A proline sits partway along a strand of this bacterial ASCH domain-containing protein, with hydrophobic residues on either side and acidic ones a little farther along the chain. This surface is the site for a nanobody of 115 residues.

The target sequence: MNHLVFLEPRAMELEKILSGVKTMIAKEFDPARSNGHSVRPGDRLYFLRNKDECDLRVKATVVRVVPLINCLNEDLSQTLKEMQPKLQLTEEQFDFWSTTKQVLLVEFVSAQKITPIHVASNKITDRSDWIAFEDFSLITE

The starting nanobody: QVQLQESGGGLVQAGGSLRLSCAVSGIAVNLLRMYWYRQAPGKQRELVAIISTRGNTYYADSAKGRFTISRDNTKNTVYLQMDNLKPEDTAVYYCNALRGADQYWGQGTQVTVSS

Structure prediction before any mutation:
């Protein structure tokens, strides 16, 4: 399974990923979405700088998925703090994820630049920051 | 060195109960985020239950209302109580622990539910 991942440019996430310091990204976990779009080890990630970016520039391979539950007065912030060497979250991102009810931490390896692959914006109807797809023909012209 | 060892699996009739244990050595269990996963033949491994370091719990939909995760800090052990078992609960059950970035796995225990 392949995934489009739209990054936050103000957090410099793409730059952190390419430098090798960021090897983990947070994702909302929604158990009501049961149809197989879950991230798994071996899946491929394709990163875009932001939602306006039409070119896939970086790929990586998922190696670990860590489910976390945030309950009020829960120590999720301590777990996120310990994961910060890999997550590289800004203070604003940390606050957001520490209050998110259900989170997946997705660890990846082999982040590398690719020859840009153009994404046809008219084929992407989901405005989510994380979109699963089986085949590049579904997202390209 | 952190080690996890599952026990309590076996054969049980549908509607029956089992309690799985995960004995933890090398660290106090309340310092760990603990997970139960299961893997049925020919299927992907799936999350069953979570207990946090503070004792908050989460259950997958397949487990809600039938399974209970718990922790005994004096025995350094995490449990999965499984009630009203169904044939579709047949799987190898694994305990898993997270401490910071470090992850530990048990070897698994077989649960077989006959009709």
């Amino acid at each position: 399974m392949n995934h489009l991942v739209f990054l936050e440019p103000r957090a410099m996430e793409l730059e952190k990923i390419l430098s090798g310091v960021k090897t983990m990204i947070a994702k909302e976990f929604d158990p009501a979405r049961s149809n197989g779009h879950s991230v798994r080890p071996g899946d491929r990630l394709y990163f875009l700088r932001n939602k306006d970016e039409c070119d896939l520039r970086v790929k990586a391979t998922v190696v670990r998925v860590v489910p976390l539950i945030n309950c009020l007065n829960e120590d999720l912030s301590q777990t996120l703090k310990e994961m910060q060497p890999k997550l590289q979250l800004t203070e604003e991102q940390f606050d957001f994820w520490s209050t998110t009810k259900q989170v997946l931490l997705v660890e990846f390896v082999s982040a590398q630049k690719i020859t840009p692959i153009h994404v046809a914006s008219n084929k992407i109807t989901d405005r989510s920051d994380w979109i699963a797809f089986e085949d590049f023909s579904l997202i390209t012209e | 060195q952190v080690q996890l060892q599952e026990s309590g699996g076996g054969l049980v009739q549908a509607g029956g109960s089992l309690r799985l244990s995960c004995a933890v050595s090398g660290i106090a269990v309340n310092l760990l985020r603990m997970y139960w996963y299961r893997q049925a033949p020919g299927k992907q491994r799936e999350l069953v239950a979570i207990i946090s370091t503070r004792g908050n719990t989460y259950y997958a939909d397949s487990a809600k209302g039938r399974f209970t995760i718990s922790r005994d800090n004096t025995k350094n052990t995490v449990y999965l109580q499984m009630d009203n078992l169904k044939p579709e609960d047949t799987a190898v059950y694994y305990c898993n622990a997270l401490r910071g970035a470090d992850q530990y796995w048990g070897q698994g225990t077989q649960v077989t539910v006959s009709s």

All structures here are computed, and the effect of each mutation is inferred from how a prediction rates the interface, not from any measurement. Numbering runs sequentially along each chain, with no antibody scheme applied.

In the starting model, nanobody Y35 lies against that proline, target P67, and hydrogen bonds to its backbone. Nanobody L47 also rests on P67, while L98 covers target V66, and I50 and Y58 meet target I69. Nanobody R33, S52, R54 and N56 gather around target E74. Each trial mutates the template, meaning the best design so far.

Trial 1. What happens when R goes to Q at position 33, in CDR1?

Result: The variant ranks better. R33 lies against target L68 and forms a salt bridge with E74, whereas the neutral Q33 only grazes P67, L68 and I69. Two backbone hydrogen bonds appear elsewhere, from nanobody R54 to target E74 and from nanobody G100 to target T79. The shorter side chain may let the neighboring loops settle closer, and the salt bridge is evidently dispensable. This variant becomes the template.

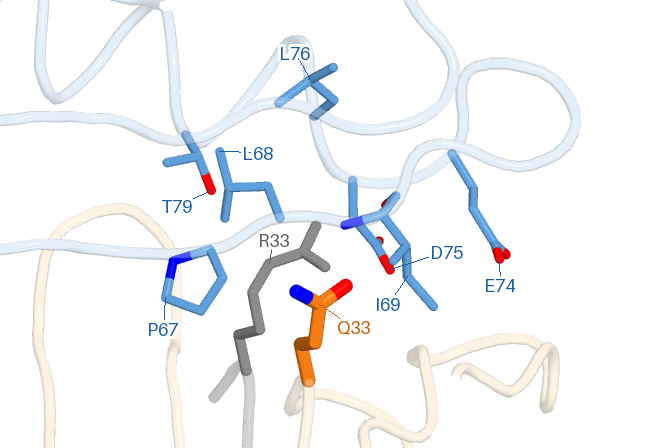
R to Q at position 33, with the old side chain gray, the new one orange, and target residues including L68 and E74 blue. In every panel, a dashed line is a polar contact in that particular model; the text follows the consensus of the predictions, so the two can differ.

Trial 2. How does Q to I at position 33 fare together with Y to F at position 58, in CDR2?

Result: The pair is expected to enhance affinity. I33 makes only light contact with target L68, and F58 keeps the tyrosine's contacts with target I69 and Q102. Nanobody R54 trades its backbone bond to E74 for a bond to the backbone of N73. Nanobody A101 switches its backbone bond from E82 to R64, and G100 loses its bond to T79. Both mutations remove polar groups beside a hydrophobic strand, which may lower the cost of shedding water, but neither can take the credit alone. Both enter the template.

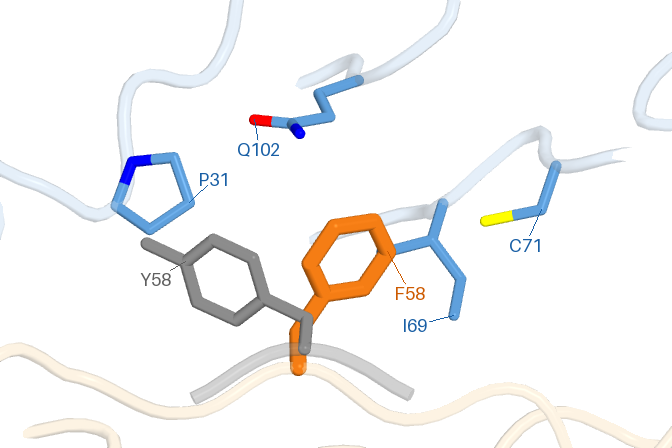
Y to F at position 58, with target P31, I69, C71 and Q102.

Trial 3. What follows from F to N at position 58?

Result: It scores below the template. N58 still touches target I69, but exchanges Q102 for P31, and nanobody A101 regains a backbone bond to target E82. A small polar amide probably covers the isoleucine less well than a ring does. F58 stays.

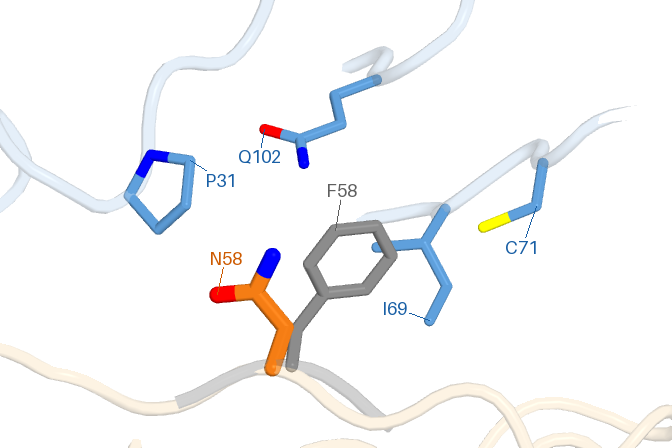
F to N at position 58, with target P31, I69, C71 and Q102.

Trial 4. What about Y to R at position 35, in CDR1, with R to P at position 54, in CDR2?

Result: This variant ranks far worse. The prediction cannot place it reliably on the target, so there are no new contacts to read. The mutations remove both the ring that sits on target P67 and the arginine that reaches N73 and E74. Arginine brings a charge to a hydrophobic spot and proline restricts a loop, so either could be responsible.

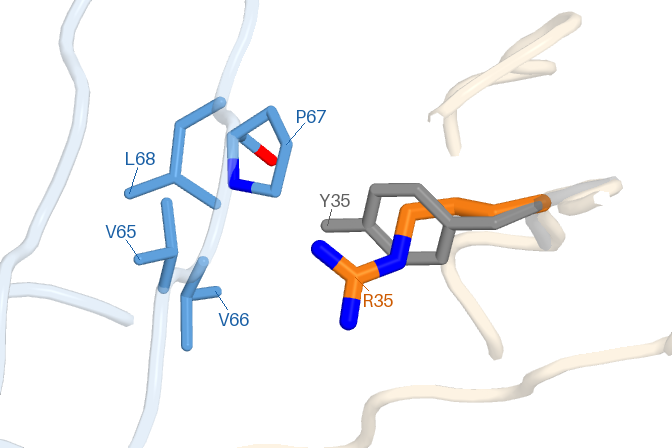
Y to R at position 35, laid onto the template's pose, with target V65 through L68.

Trial 5. Where do we land with N to D at position 56, in CDR2, and G to R at position 100, in CDR3?

Result: The combination is computed to be unfavorable. N56 touches target C71 and hydrogen bonds to E74, while D56 touches C71 and L72 without that bond. R100 leans on target E82, where glycine only brushes T79, E82 and M83, and nanobody R54 loses its bond to N73. Aspartate cannot donate a hydrogen bond as asparagine does and may repel E74, although the loss of a flexible glycine could matter too.

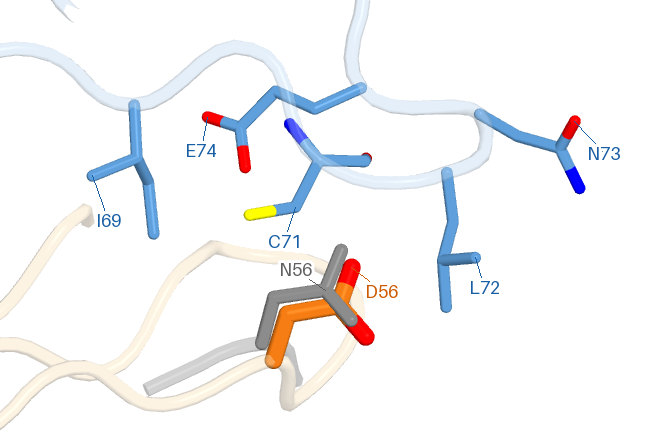
N to D at position 56, with target I69 and C71 through E74.

Trial 6. What do Y to F at position 35 and S to V at position 52, in CDR2, do together?

Result: They are expected to reduce affinity sharply, and no dependable binding pose emerges. Each removes a hydroxyl that makes a hydrogen bond in the template, Y35 to the backbone of target P67 and S52 to target E74. This trial cannot separate the two losses.

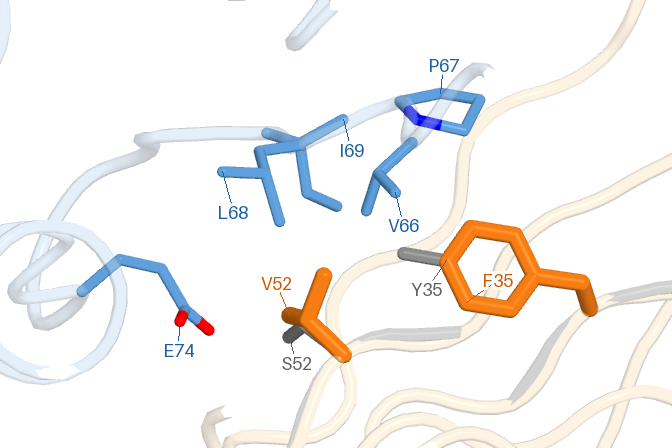
Y to F at position 35 and S to V at position 52, laid onto the template's pose, with target V66 through I69 and E74.

Trial 7. And if Y to F at position 35 comes with F to W at position 58?

Result: The design scores far below the template, and its placement is uncertain. Tryptophan puts a larger ring where F58 meets target I69 and Q102, and might crowd them. Yet this variant shares F35 with the previous one, which casts suspicion on the missing tyrosine hydroxyl.

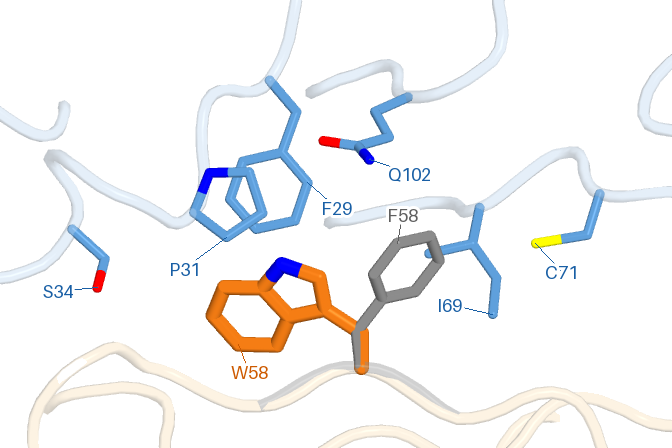
F to W at position 58, laid onto the template's pose, with target residues including F29, I69 and Q102.

Trial 8. What is the effect of I to Y at position 50, in CDR2?

Result: The mutation is computed to be strongly unfavorable, leaving the complex without a trustworthy model. In the template, nanobody I50 sits against target I69, a residue it shares with F58. A long, rigid tyrosine probably does not fit the space that isoleucine fills.

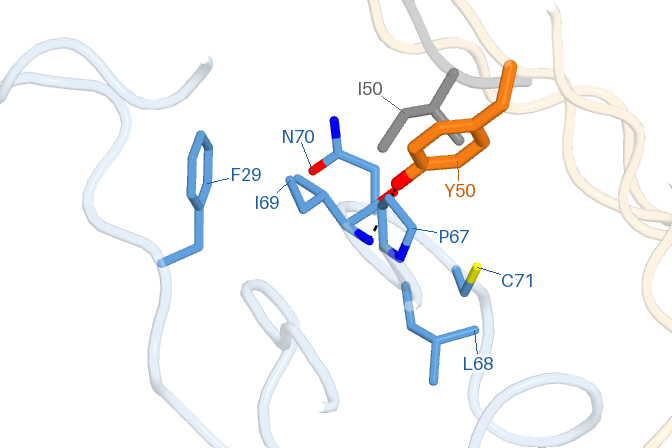
I to Y at position 50, with target F29 and P67 through C71.

Trial 9. How does the design respond to Y to G at position 35?

Result: It ranks far worse, and the prediction finds no convincing way to dock it. Glycine gives up both the ring against target P67 and the bond to its backbone. Since this mutation comes alone, position 35 clearly matters, though we cannot yet say which feature does.

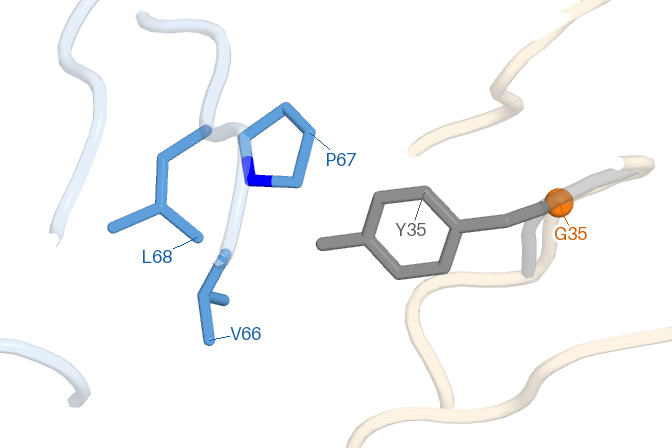
Y to G at position 35, laid onto the template's pose, with target V66, P67 and L68.

Trial 10. What about Y to V at the same position?

Result: A large drop in affinity is predicted, again with an unreliable pose. Valine is hydrophobic and suits a strand, but it is short and has no side-chain donor for the backbone of target P67. A small hydrophobic group appears insufficient.

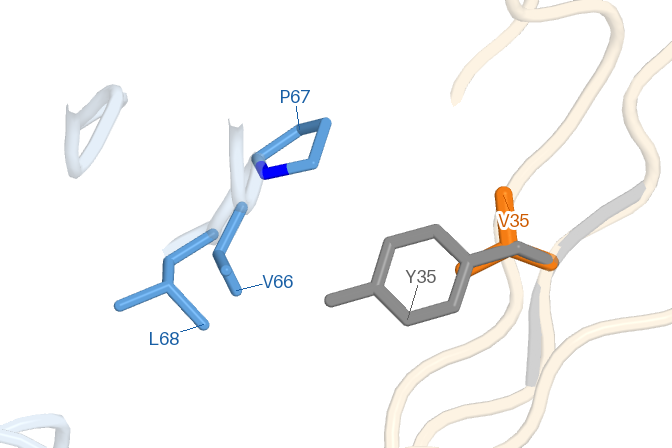
Y to V at position 35, laid onto the template's pose, with target V66, P67 and L68.

Trial 11. What comes of A to Y at position 101, in CDR3?

Result: The variant ranks about level with the template. Y101 keeps the alanine's backbone bond to target R64 and its contact with M83, and also reaches K86. Nanobody L98 gains contact with M83, while I50 loses I69. The gains and the loss may cancel, and the template keeps A101.

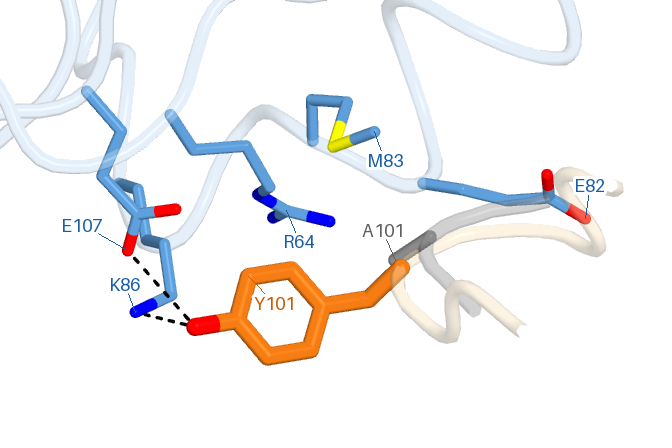
A to Y at position 101, with target residues including R64, M83 and K86.

Trial 12. What does Y to F at position 35 do by itself?

Result: It scores far below the template, with no credible pose. Phenylalanine retains the ring and lacks only the hydroxyl, which points to the bond with the backbone of target P67 as the key feature. That reading fits the glycine and valine variants too. This mutation alone could account for trials 6 and 7, so those say little about V52 or W58.

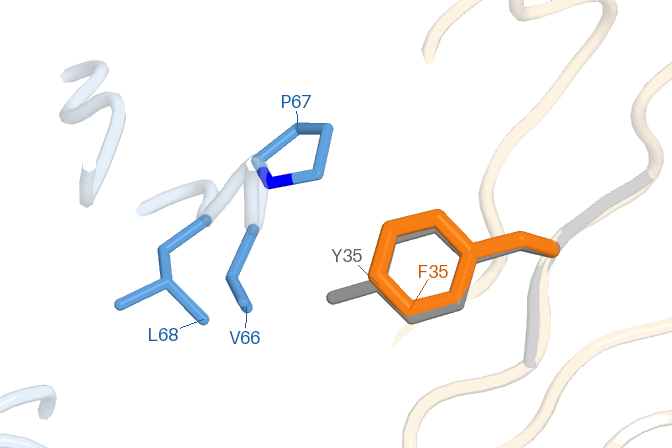
Y to F at position 35, laid onto the template's pose, with target V66, P67 and L68.

Trial 13. How do N to S at position 56 and F to V at position 58 perform?

Result: Together they are expected to reduce affinity. S56 keeps contact with target C71 but loses the bond to E74. V58, like N58 earlier, touches target P31 and I69 and gives up Q102. Nanobody L47 loses target F29, and the backbone bond of A101 moves from R64 to E82. Both side chains may be too short, though the blame cannot be divided between them.

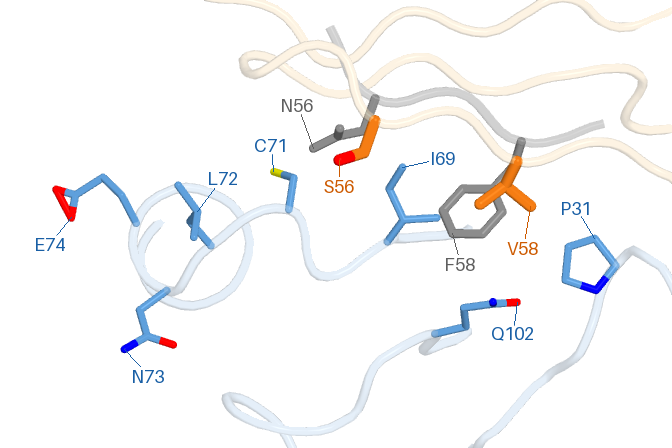
F to V at position 58 and N to S at position 56, with target residues including P31, I69, C71, E74 and Q102.

Trial 14. What happens with R to E at position 54?

Result: The charge reversal ranks better. R54 lies along target N73 and E74 and bonds to the N73 backbone, whereas E54 rests against L72 in a shifted pose. Nanobody I33 now meets target C71, T53 meets D75, and N56 bonds to the backbone of N70. Lost are the contacts of nanobody L47 with F29 and N56 with C71, along with the bond from S52 to E74. Charge pairing does not explain a gain from glutamate near acidic residues, so the benefit probably comes from the new seating. E54 joins the template.

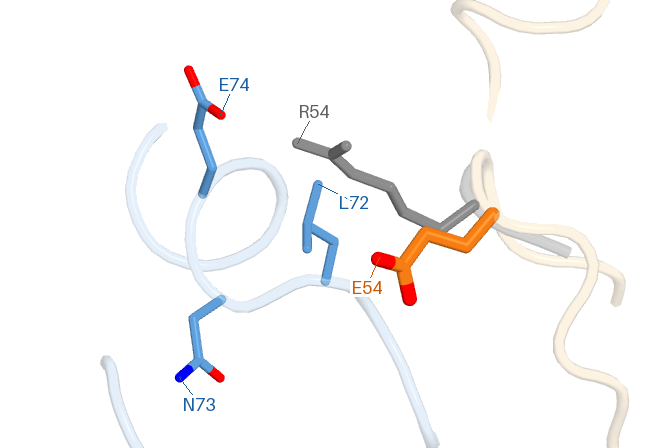
R to E at position 54, with target L72, N73 and E74.

Trial 15. What about A to I at position 101?

Result: It is computed to be highly unfavorable, and the nanobody can no longer be positioned with confidence. In the shifted template, A101 sits against target E82 and M83 and makes a backbone bond to E82. Tyrosine is tolerated here in the earlier pose, so size alone is a poor explanation. The new pose may leave less room, or isoleucine's branching next to the backbone may disturb the loop.

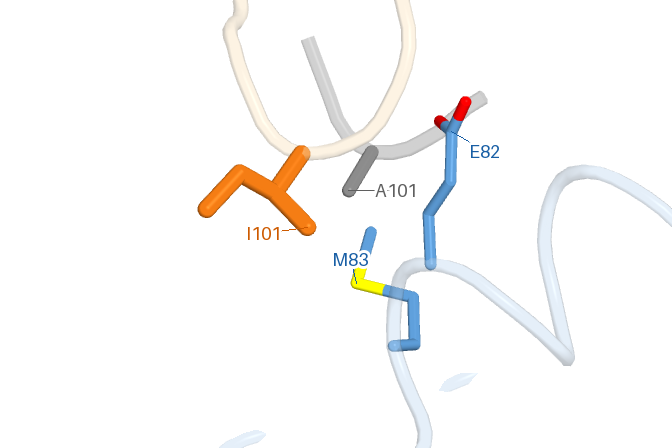
A to I at position 101, with target E82 and M83.

The best design is the one from trial 14, carrying I33, E54 and F58. It ranks far better than the start, and its interface is predicted with confidence.

Its sequence: QVQLQESGGGLVQAGGSLRLSCAVSGIAVNLLIMYWYRQAPGKQRELVAIISTEGNTFYADSAKGRFTISRDNTKNTVYLQMDNLKPEDTAVYYCNALRGADQYWGQGTQVTVSS

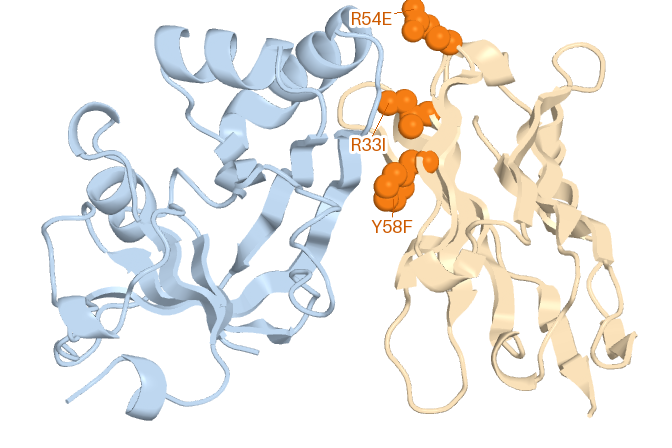
The whole final complex, with the target pale blue, the nanobody pale orange, and the side chains that differ from the start as orange spheres.

What does this target want from a binder? Above all, the predictions favor tyrosine at nanobody position 35, with its ring on target P67 and its hydroxyl bonded to the backbone. Around it they favor hydrophobic cover: L47 on target P67, L98 on V66, a compact I50 on I69, and an aromatic F58 on F29 and I69. An uncharged residue suits position 33, where isoleucine meets target C71.

At the edges, the favored pose has nanobody E54 against target L72, T53 bonded to D75, and N56 and T57 bonded to N70. In CDR3, G100 and A101 make backbone bonds to target T79 and E82, and Q103 bonds to R64. Nanobody D102 sits close to the like charge of target E82, a possible weakness that remains untested.

The predictions argue against replacing Y35, putting tyrosine at 50, shrinking F58, or placing isoleucine at 101 in the final pose. Replacements for N56 rank worse too, though only in pairs. Pairing a positive charge with target E74 appears unnecessary, since the best design gives up both nearby arginines.